Designing a minibinder for a DUF1508 domain-containing protein

The target, a DUF1508 domain-containing protein from Alphaproteobacteria: MTDPSSRPFLIKKDAEGHFRLTVRTTRYNSQGYPLVTATLQDELFKTANAARAFAQENFKAKPGEYSTK

The starting binder, a helical protein of 94 residues: SEIRKKVREIIEILEEIVRAVKKKGYEEFSKDILEGGEKAGIDELQTKSFQKALVHALKHGDLKEAKKIVQELSKLVAVLFEPIIAGLLAVLNN

Computed backbone of the complex, before any changes:
């Protein structure tokens, strides 16, 4: 089950065969409800491992913080 | 100039949506938003989170928060708002 607050780094293959990284950020509105913003990164990756390395280096991603959906 | 006209039209439509939702019901309106996000291929969790926050704001009559949520959505491409416009037209034609 995907929880964007604990697994903010979505890695999926696009229709053209490239892996892409989406970073989901969660903030809370004035009533305490979560609002999730999904930001697709410009970079294209040949492998999921390359996308994870990018997320680790640029967003301090940790092994348990990835999702596939 | 053409972009400015479209933004003005969207704002007017959103204000009419708020009035119609108060009159007709938040559940019909929220279904149109969820369907629009799915059809546009927009991130599912983003769409669901905004839909839940909007429903909560409408249920509690917090129209300022509802308007803020919709205004944030207007920063996305017009595709997200097509189902809202269609839903508004359906409500207004009743």
């Amino acid at each position: 089950m995907t929880d964007p607050s604990s697994r903010p780094f979505l890695i999926k293959k696009d229709a053209e065969g490239h892996f892409r990284l989406t970073v989901r950020t969660t903030r809370y509105n004035s009533q305490g409800y979560p609002l999730v913003t999904a930001t697709l990164q410009d970079e294209l990756f040949k492998t999921a491992n390359a996308a994870r390395a990018f997320a680790q280096e640029n967003f301090k991603a940790k092994p348990g913080e990835y999702s596939t959906k | 100039s053409e972009i400015r006209k479209k933004v003005r039209e969207i704002i007017e439509i959103l204000e009419e949506i708020v009035r119609a939702v108060k009159k007709k019901g938040y559940e019909e309106f929220s279904k149109d938003i969820l369907e629009g996000g799915e059809k546009a291929g927009i991130d599912e969790l983003q769409t669901k989170s905004f839909q839940k926050a909007l429903v909560h704001a409408l249920k509690h009559g917090d129209l300022k928060e509802a308007k803020k949520i919709v205004q944030e959505l207007s920063k996305l491409v017009a595709v997200l708002f097509e189902p809202i416009i269609a839903g508004l037209l359906a409500v207004l034609n009743n």

The site centers on the target's strand from Tyr33 to Ala38, which offers both side chains and exposed backbone. Nearby are the target's positively charged Arg24 and Arg27 and its polar Asn29, Ser30 and Gln31. The binder meets this surface mainly with helices 3 and 4 and the loops leading into them.

All structures and binding effects described here are predicted by computation, and none has been measured. Each design is made from, and compared with, the template, meaning the leading design at that point.

1. What does Asp32Asn do in the binder's helix 2, where the aspartate makes no lasting contact with the target? It gives a far better predicted binder and becomes the template. The asparagine also stays clear of the target, so contacts do not explain the gain.

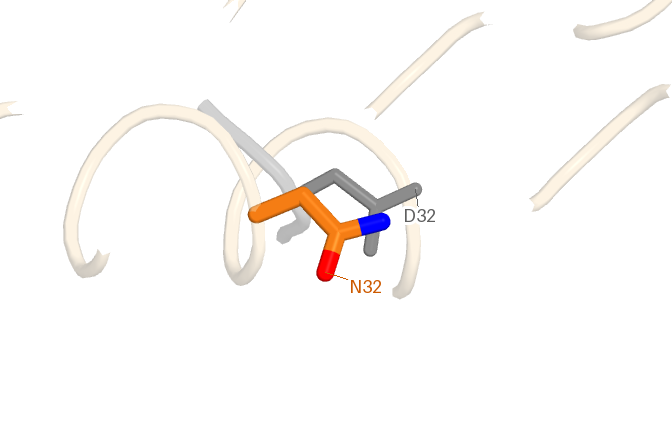
Asp32Asn, with the old side chain gray and the new one orange; target residues, blue in the close-ups, are too distant to appear here. Throughout, dashed lines are the polar contacts of just the one model drawn; the text goes by what most predictions agree on, which may be fewer bonds.

2. Glu65, in helix 4, hydrogen-bonds to the target's Asn29 and Ser30. How does Glu65Leu fare? The mutation is predicted to be very harmful, and the binder can no longer be placed reliably. A leucine side chain cannot form hydrogen bonds, which probably makes it a poor partner for this polar patch.

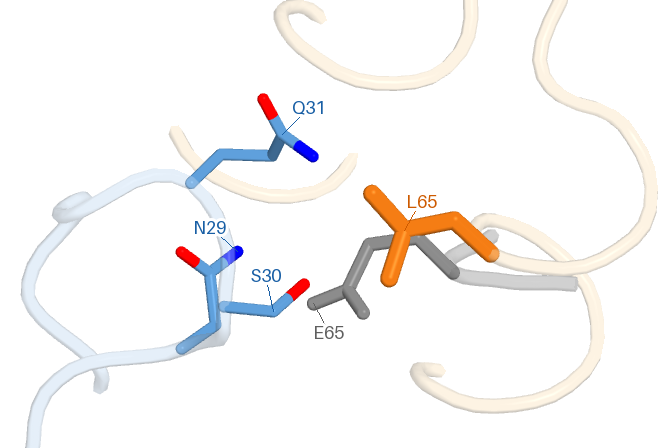
Glu65Leu, overlaid on the template's pose, near the target's Asn29, Ser30 and Gln31.

3. Gln46, in helix 3, lies against the target's Val36, Thr37 and Ala38 and hydrogen-bonds to the Ala38 backbone, while Glu72, in helix 4, forms a salt bridge with the target's Arg27. What comes of Gln46Phe/Glu72Asp? This is a much poorer predicted binder, with no dependable pose. Phenylalanine lacks a polar tip and aspartate has a shorter reach, so either could be responsible.

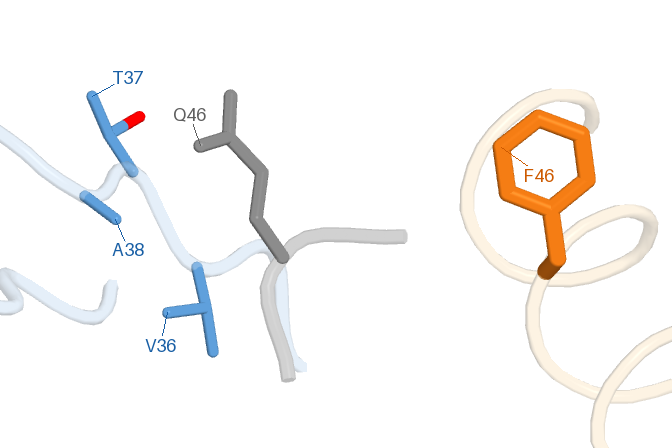
Gln46Phe, overlaid on the template's pose, beside the target's Val36, Thr37 and Ala38.

4. How about Asp62Ser/Glu65Tyr, which changes a loop residue grazing the target's Gln31 and the glutamate bonded to its Asn29 and Ser30? The pair is predicted to be very harmful, leaving the binder's position uncertain. Two negative charges go at once, and the tyrosine ring may be too bulky to reproduce glutamate's bonds.

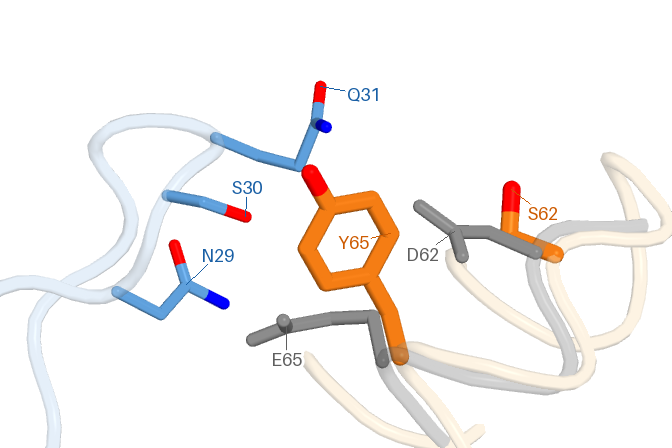
Glu65Tyr and Asp62Ser, overlaid on the template's pose, near the target's Asn29, Ser30 and Gln31.

5. Asp43, in the loop before helix 3, forms a salt bridge with the target's Arg24 and rests against its Ala38. What happens with Asp43Tyr/Glu65Phe, which also replaces the partner of the target's Asn29 and Ser30? A far poorer predicted binder results, without a trustworthy pose. Both rings remove an acid from a polar contact, though their effects cannot be separated.

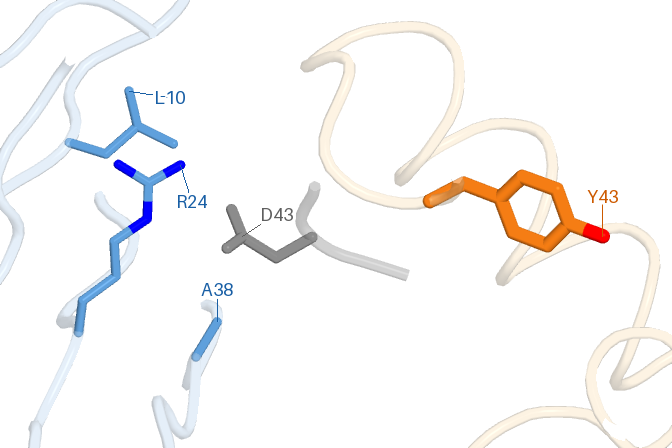
Asp43Tyr, overlaid on the template's pose, with the target's Leu10, Arg24 and Ala38.

6. Gln46 bonds to the target's Ala38 backbone, and Ala53, further along helix 3, only skims the target's Asn29, Tyr33 and Leu35. Does Gln46Glu/Ala53Val change the picture? It makes a better predicted binder and is the new template. Glu46 keeps the backbone bond, Val53 leans on the target's Leu35, and the binder's His56 gains a hydrogen bond to the target's Tyr33. Meanwhile, the binder's Phe50 and Glu65 loosen from the target's Leu35 and Asn29, respectively. Glutamate's charge or valine's extra nonpolar surface could account for the gain.

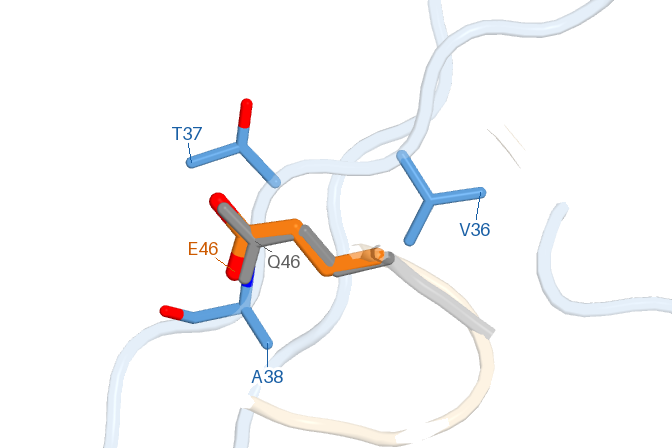
Gln46Glu beside the target's Val36, Thr37 and Ala38.

7. What follows from Glu46Arg/Lys48Gly/Glu65Tyr/Leu73Ile? Glu46 holds the target's Ala38 backbone, while the other three have only faint contacts with the target: Lys48 with Met1, Glu65 with Asn29 and Ser30, and Leu73 with Arg27 and Leu35. The set is predicted to be very harmful, and no clear pose emerges. Arginine cannot accept a hydrogen bond as glutamate does, and glycine may weaken helix 3, but no single cause is isolated.

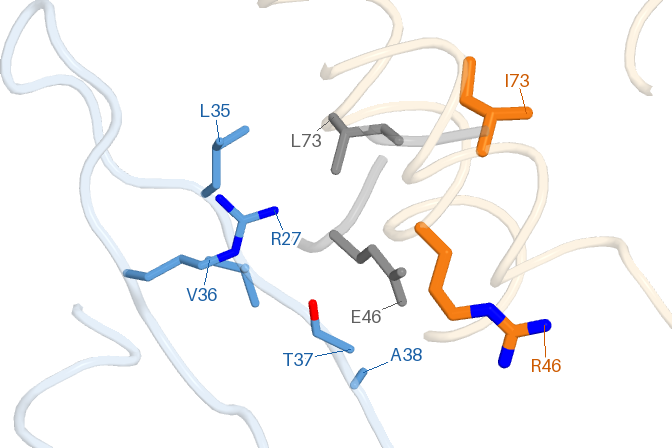
Glu46Arg and Leu73Ile, overlaid on the template's pose, with the target's Arg27 and Leu35 to Ala38.

8. Lys68, in helix 4, just brushes the target's Ser30. Does reversing its charge with Lys68Glu matter? The design is a much poorer predicted binder. Glu68 brushes the same serine, and the binder's Phe50 and Glu65 even gain contact with the target's Leu35 and Gln31, respectively. The contacts offer no explanation for the loss.

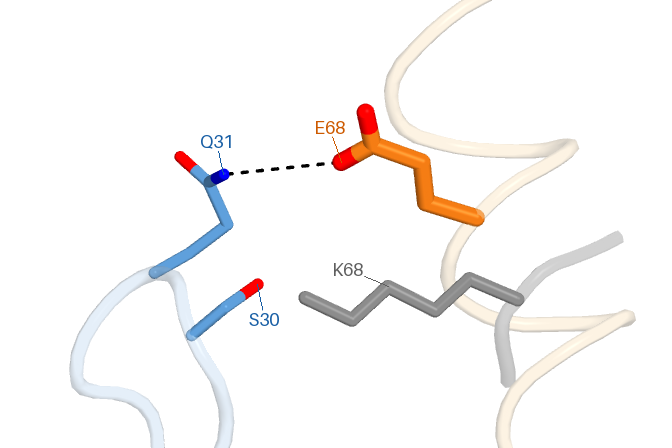
Lys68Glu near the target's Ser30 and Gln31.

9. What is the effect of Leu45Gly/Val53Tyr/His56Phe/Leu73Trp? Leu45 lies against the target's Pro4 and Arg24, Val53 against its Leu35, and His56 bonds to its Tyr33, while Leu73 grazes its Arg27 and Leu35. Together the mutations are predicted to be very harmful, with no settled placement of the binder. Glycine removes a side chain, and the three new rings may crowd the interface.

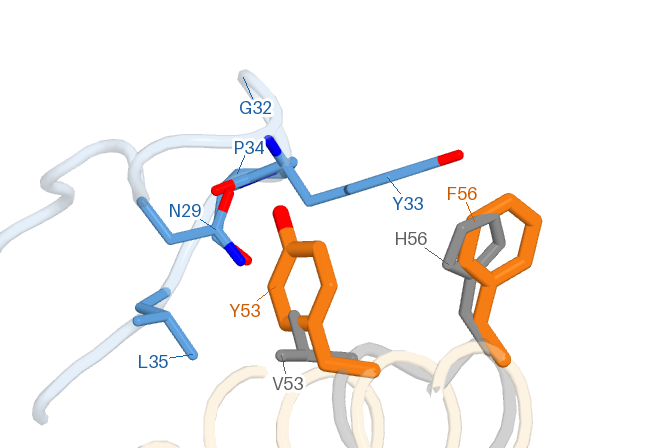
Val53Tyr and His56Phe, overlaid on the template's pose, near the target's Asn29 and Gly32 to Leu35.

10. Asp43 and Glu46 engage the target's Arg24 and Ala38 backbone, whereas Lys48 and Lys52 hardly reach its Met1. Where does Asp43Tyr/Glu46Met/Lys48Arg/Lys52Arg lead? It leads to a far poorer predicted binder whose pose is unreliable. The lysine swaps preserve charge, so losing the two acids is the likelier cause.

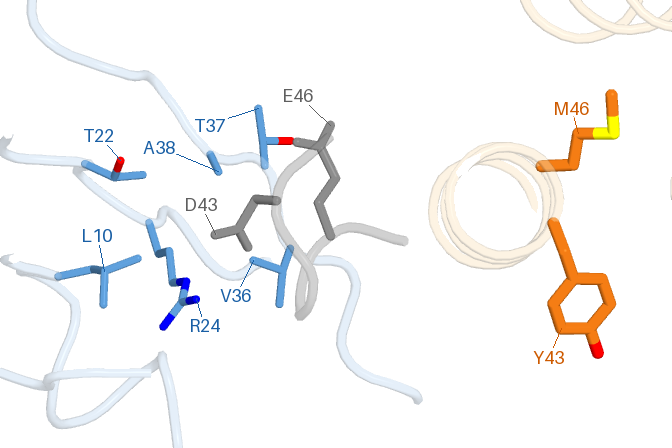
Asp43Tyr and Glu46Met, overlaid on the template's pose, with the target's Arg24 and Val36 to Ala38.

11. Lys5 and Lys31, in helices 1 and 2, have no regular target partner. Lys68 skims the target's Ser30, and Leu73 its Arg27 and Leu35. How does Lys5Ala/Lys31Arg/Lys68Glu/Leu73Lys compare? The combination is predicted to be helpful, and all four mutations enter the template. Lys73 lies along the target's Leu35 and hydrogen-bonds to its Val36 backbone and Thr37, while the other three make no lasting contact. The binder's Glu72 settles against the target's Arg27, and its Leu45 leaves the target's Pro4. Lys73 is a plausible source of the gain, since Lys68Glu alone was predicted to be harmful, but this design does not isolate it.

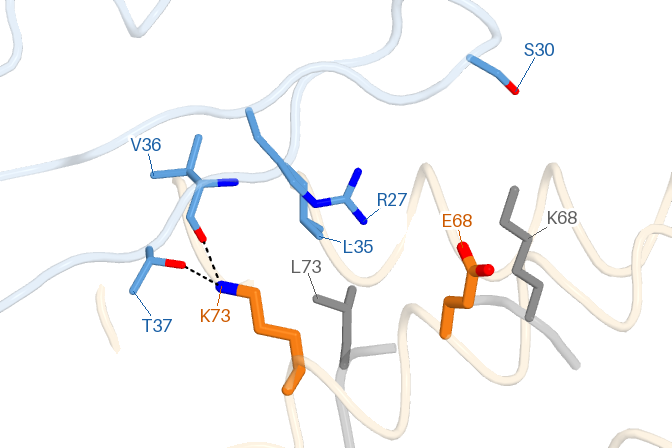
Leu73Lys and Lys68Glu with the target's Arg27, Ser30, Leu35, Val36 and Thr37.

12. Glu46, Glu65 and Glu72 engage the target's Ala38 backbone, Asn29 and Arg27, respectively, and Lys73 bonds to its Val36 and Thr37. What does Glu46Lys/Glu65Lys/Glu72Lys/Lys73Arg produce? It produces a much poorer predicted binder that cannot be positioned with confidence. Three acids become bases opposite a site bearing two arginines, so repulsion probably contributes.

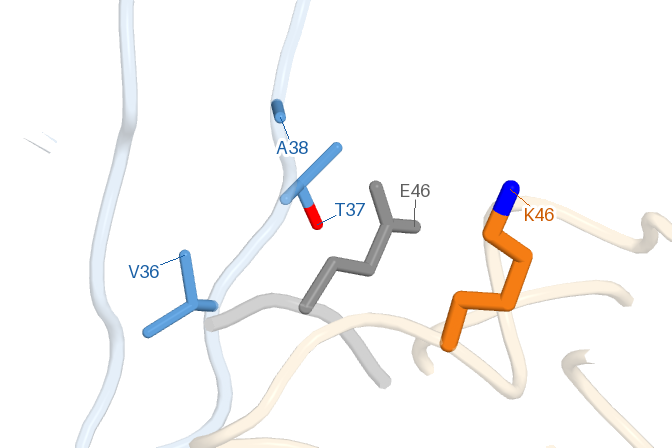
Glu46Lys, overlaid on the template's pose, beside the target's Val36, Thr37 and Ala38.

13. What about Asp43Trp/Val53Ile, replacing the partner of the target's Arg24 and a valine now only lightly touching its Asn29 and Tyr33 to Leu35? These mutations are predicted to be very harmful, and the pose is in doubt. Tryptophan cannot form the salt bridge, although the larger isoleucine may also play a part.

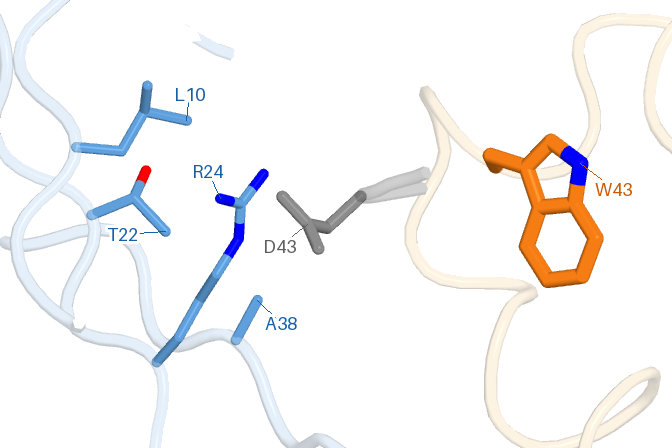
Asp43Trp, overlaid on the template's pose, with the target's Leu10, Thr22, Arg24 and Ala38.

14. Asp43Asn keeps the shape of the residue touching the target's Arg24 and Ala38 but removes its charge. How does that turn out? The design is a far poorer predicted binder. Asn43 still rests on Ala38, but the salt bridge is gone. Because this mutation stands alone, it suggests that the charge itself matters, which fits the earlier designs with rings here.

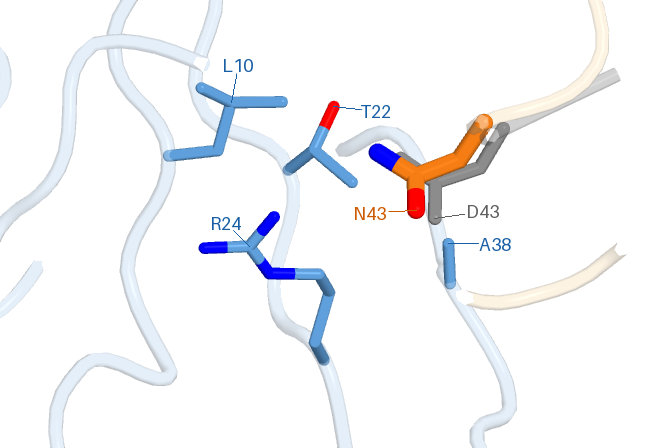
Asp43Asn with the target's Leu10, Thr22, Arg24 and Ala38.

15. Asn32 sits away from the target, Leu45 lies against the target's Arg24 and Val36, His56 against its Tyr33, and Lys73 along its Leu35 to Thr37. What does Asn32Ser/Leu45Glu/His56Phe/Lys73Gln do? It is predicted to be very harmful, and the binder adopts a different pose. Phe56 now meets the target's Gln56 and Pro63, and Gln73 touches its Thr47 and bonds to its Asn49, while Ser32 and Glu45 have no lasting partner. Changing three contact residues together may leave too little to hold the original site.

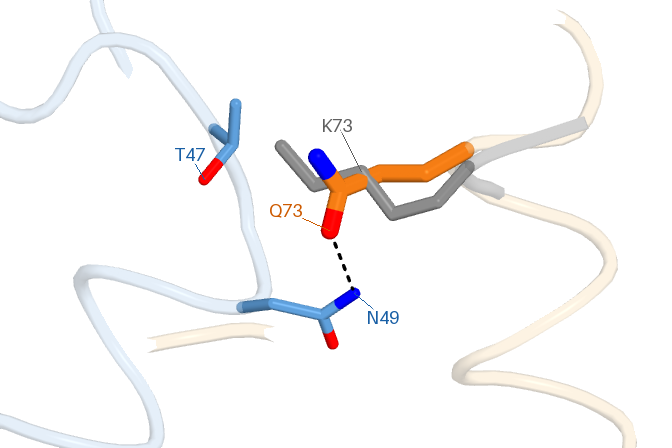
Lys73Gln near the target's Thr47 and Asn49, with the old binder overlaid on the new pose.

16. Lys73 both rests on the target's Leu35 and bonds to its Val36 backbone and Thr37. How does Lys73Phe perform on its own? It yields a much poorer predicted binder. The ring lies against Leu35 and Thr37, and the binder's Val53 draws closer to the target's Tyr33 and Leu35. However, both hydrogen bonds vanish, as does the one from the binder's Glu65 to the target's Asn29. Nonpolar contact apparently cannot replace lysine's charged tip.

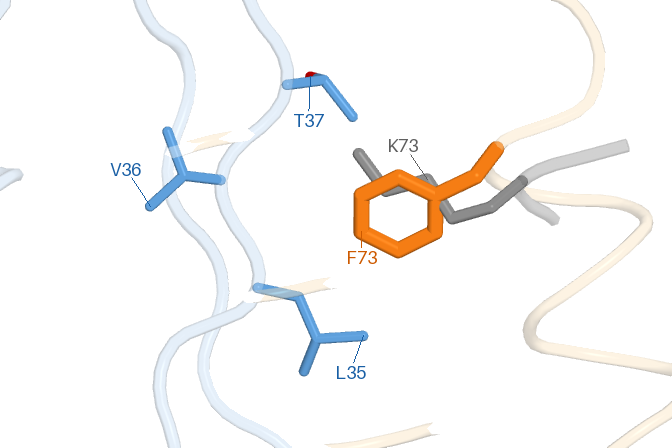
Lys73Phe beside the target's Leu35, Val36 and Thr37.

17. Asp43Glu/Glu46Asp exchanges the acids that hold the target's Arg24 and Ala38 backbone. Does it matter which goes where? The exchange is predicted to be very harmful, with no reliable pose. Both charges remain, so side-chain length probably matters at one or both positions.

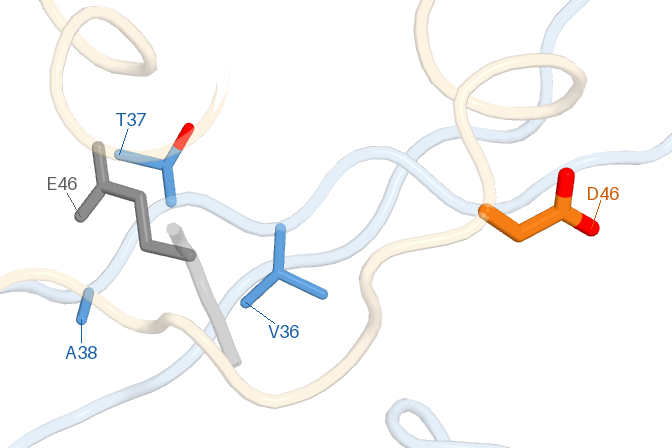
Glu46Asp, overlaid on the template's pose, beside the target's Val36, Thr37 and Ala38.

18. And if Asp43Gln/Glu46Leu makes those same partners of the target's Arg24 and Ala38 neutral? The outcome is a far poorer predicted binder, with no convincing placement. Glutamine cannot form a salt bridge and leucine cannot bond to the backbone through its side chain, so both losses may count.

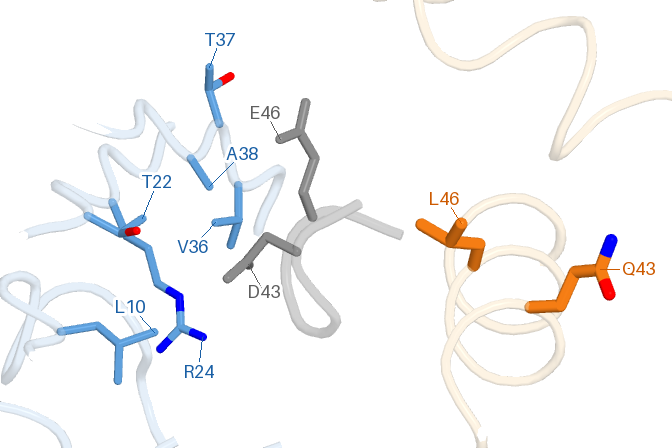
Glu46Leu and Asp43Gln, overlaid on the template's pose, with the target's Arg24 and Val36 to Ala38.

19. Leu45, in helix 3, lies against the target's Arg24 and Val36. What does Leu45Arg bring? It is predicted to be harmful, though not drastically. Arg45 keeps both contacts and adds hydrogen bonds to the target's backbone at Pro4 and Ser6. It also puts a positive charge close to Arg24, and that repulsion probably outweighs the new bonds.

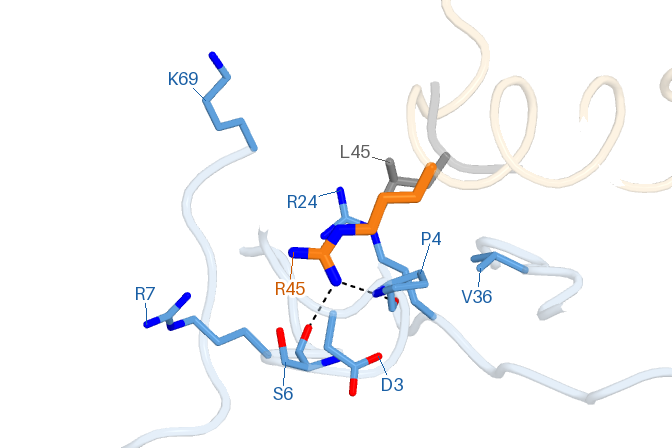
Leu45Arg with the target's Pro4, Ser6, Arg24 and Val36.

The best design overall is design 11, a far better predicted binder than the start, with a confidently modelled interface. It carries Lys5Ala/Lys31Arg/Asp32Asn/Gln46Glu/Ala53Val/Lys68Glu/Leu73Lys.

Its sequence: SEIRAKVREIIEILEEIVRAVKKKGYEEFSRNILEGGEKAGIDELETKSFQKVLVHALKHGDLKEAKEIVQEKSKLVAVLFEPIIAGLLAVLNN

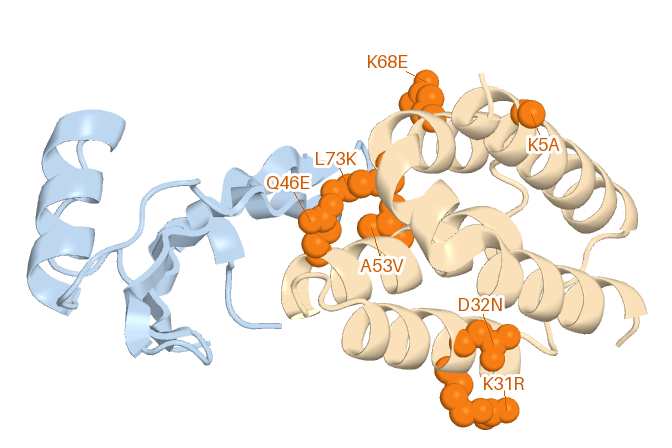
The final complex, with the target pale blue, the binder pale orange and side chains that differ from the start as orange spheres.

The predictions favor a binder that meets the target's arginines with acids and its exposed strand with hydrogen bonds. The binder's Asp43 pairs with the target's Arg24, and its Glu72 with Arg27. Along the target's strand, the binder's Glu46 bonds to the Ala38 backbone, Ser49 to the Val36 backbone, and Lys73 to that same backbone and Thr37. The binder's Glu65 adds a bond to the target's Asn29, while its Leu45 and His56 cover the target's Val36 and Tyr33.

Single mutations give the firmest support for an acid at binder position 43, a hydrogen-bonding glutamate at 65, lysine at 73 and an uncharged leucine at 45. They also favor asparagine at 32, for reasons the contacts do not reveal. The preferences at 46, 53, 56 and 72 rest on combined mutations, and Ser49 is untested. The predictions argue against replacing polar contacts with nonpolar side chains, exchanging the lengths of the acids at 43 and 46, or placing positive charge beside the target's arginines.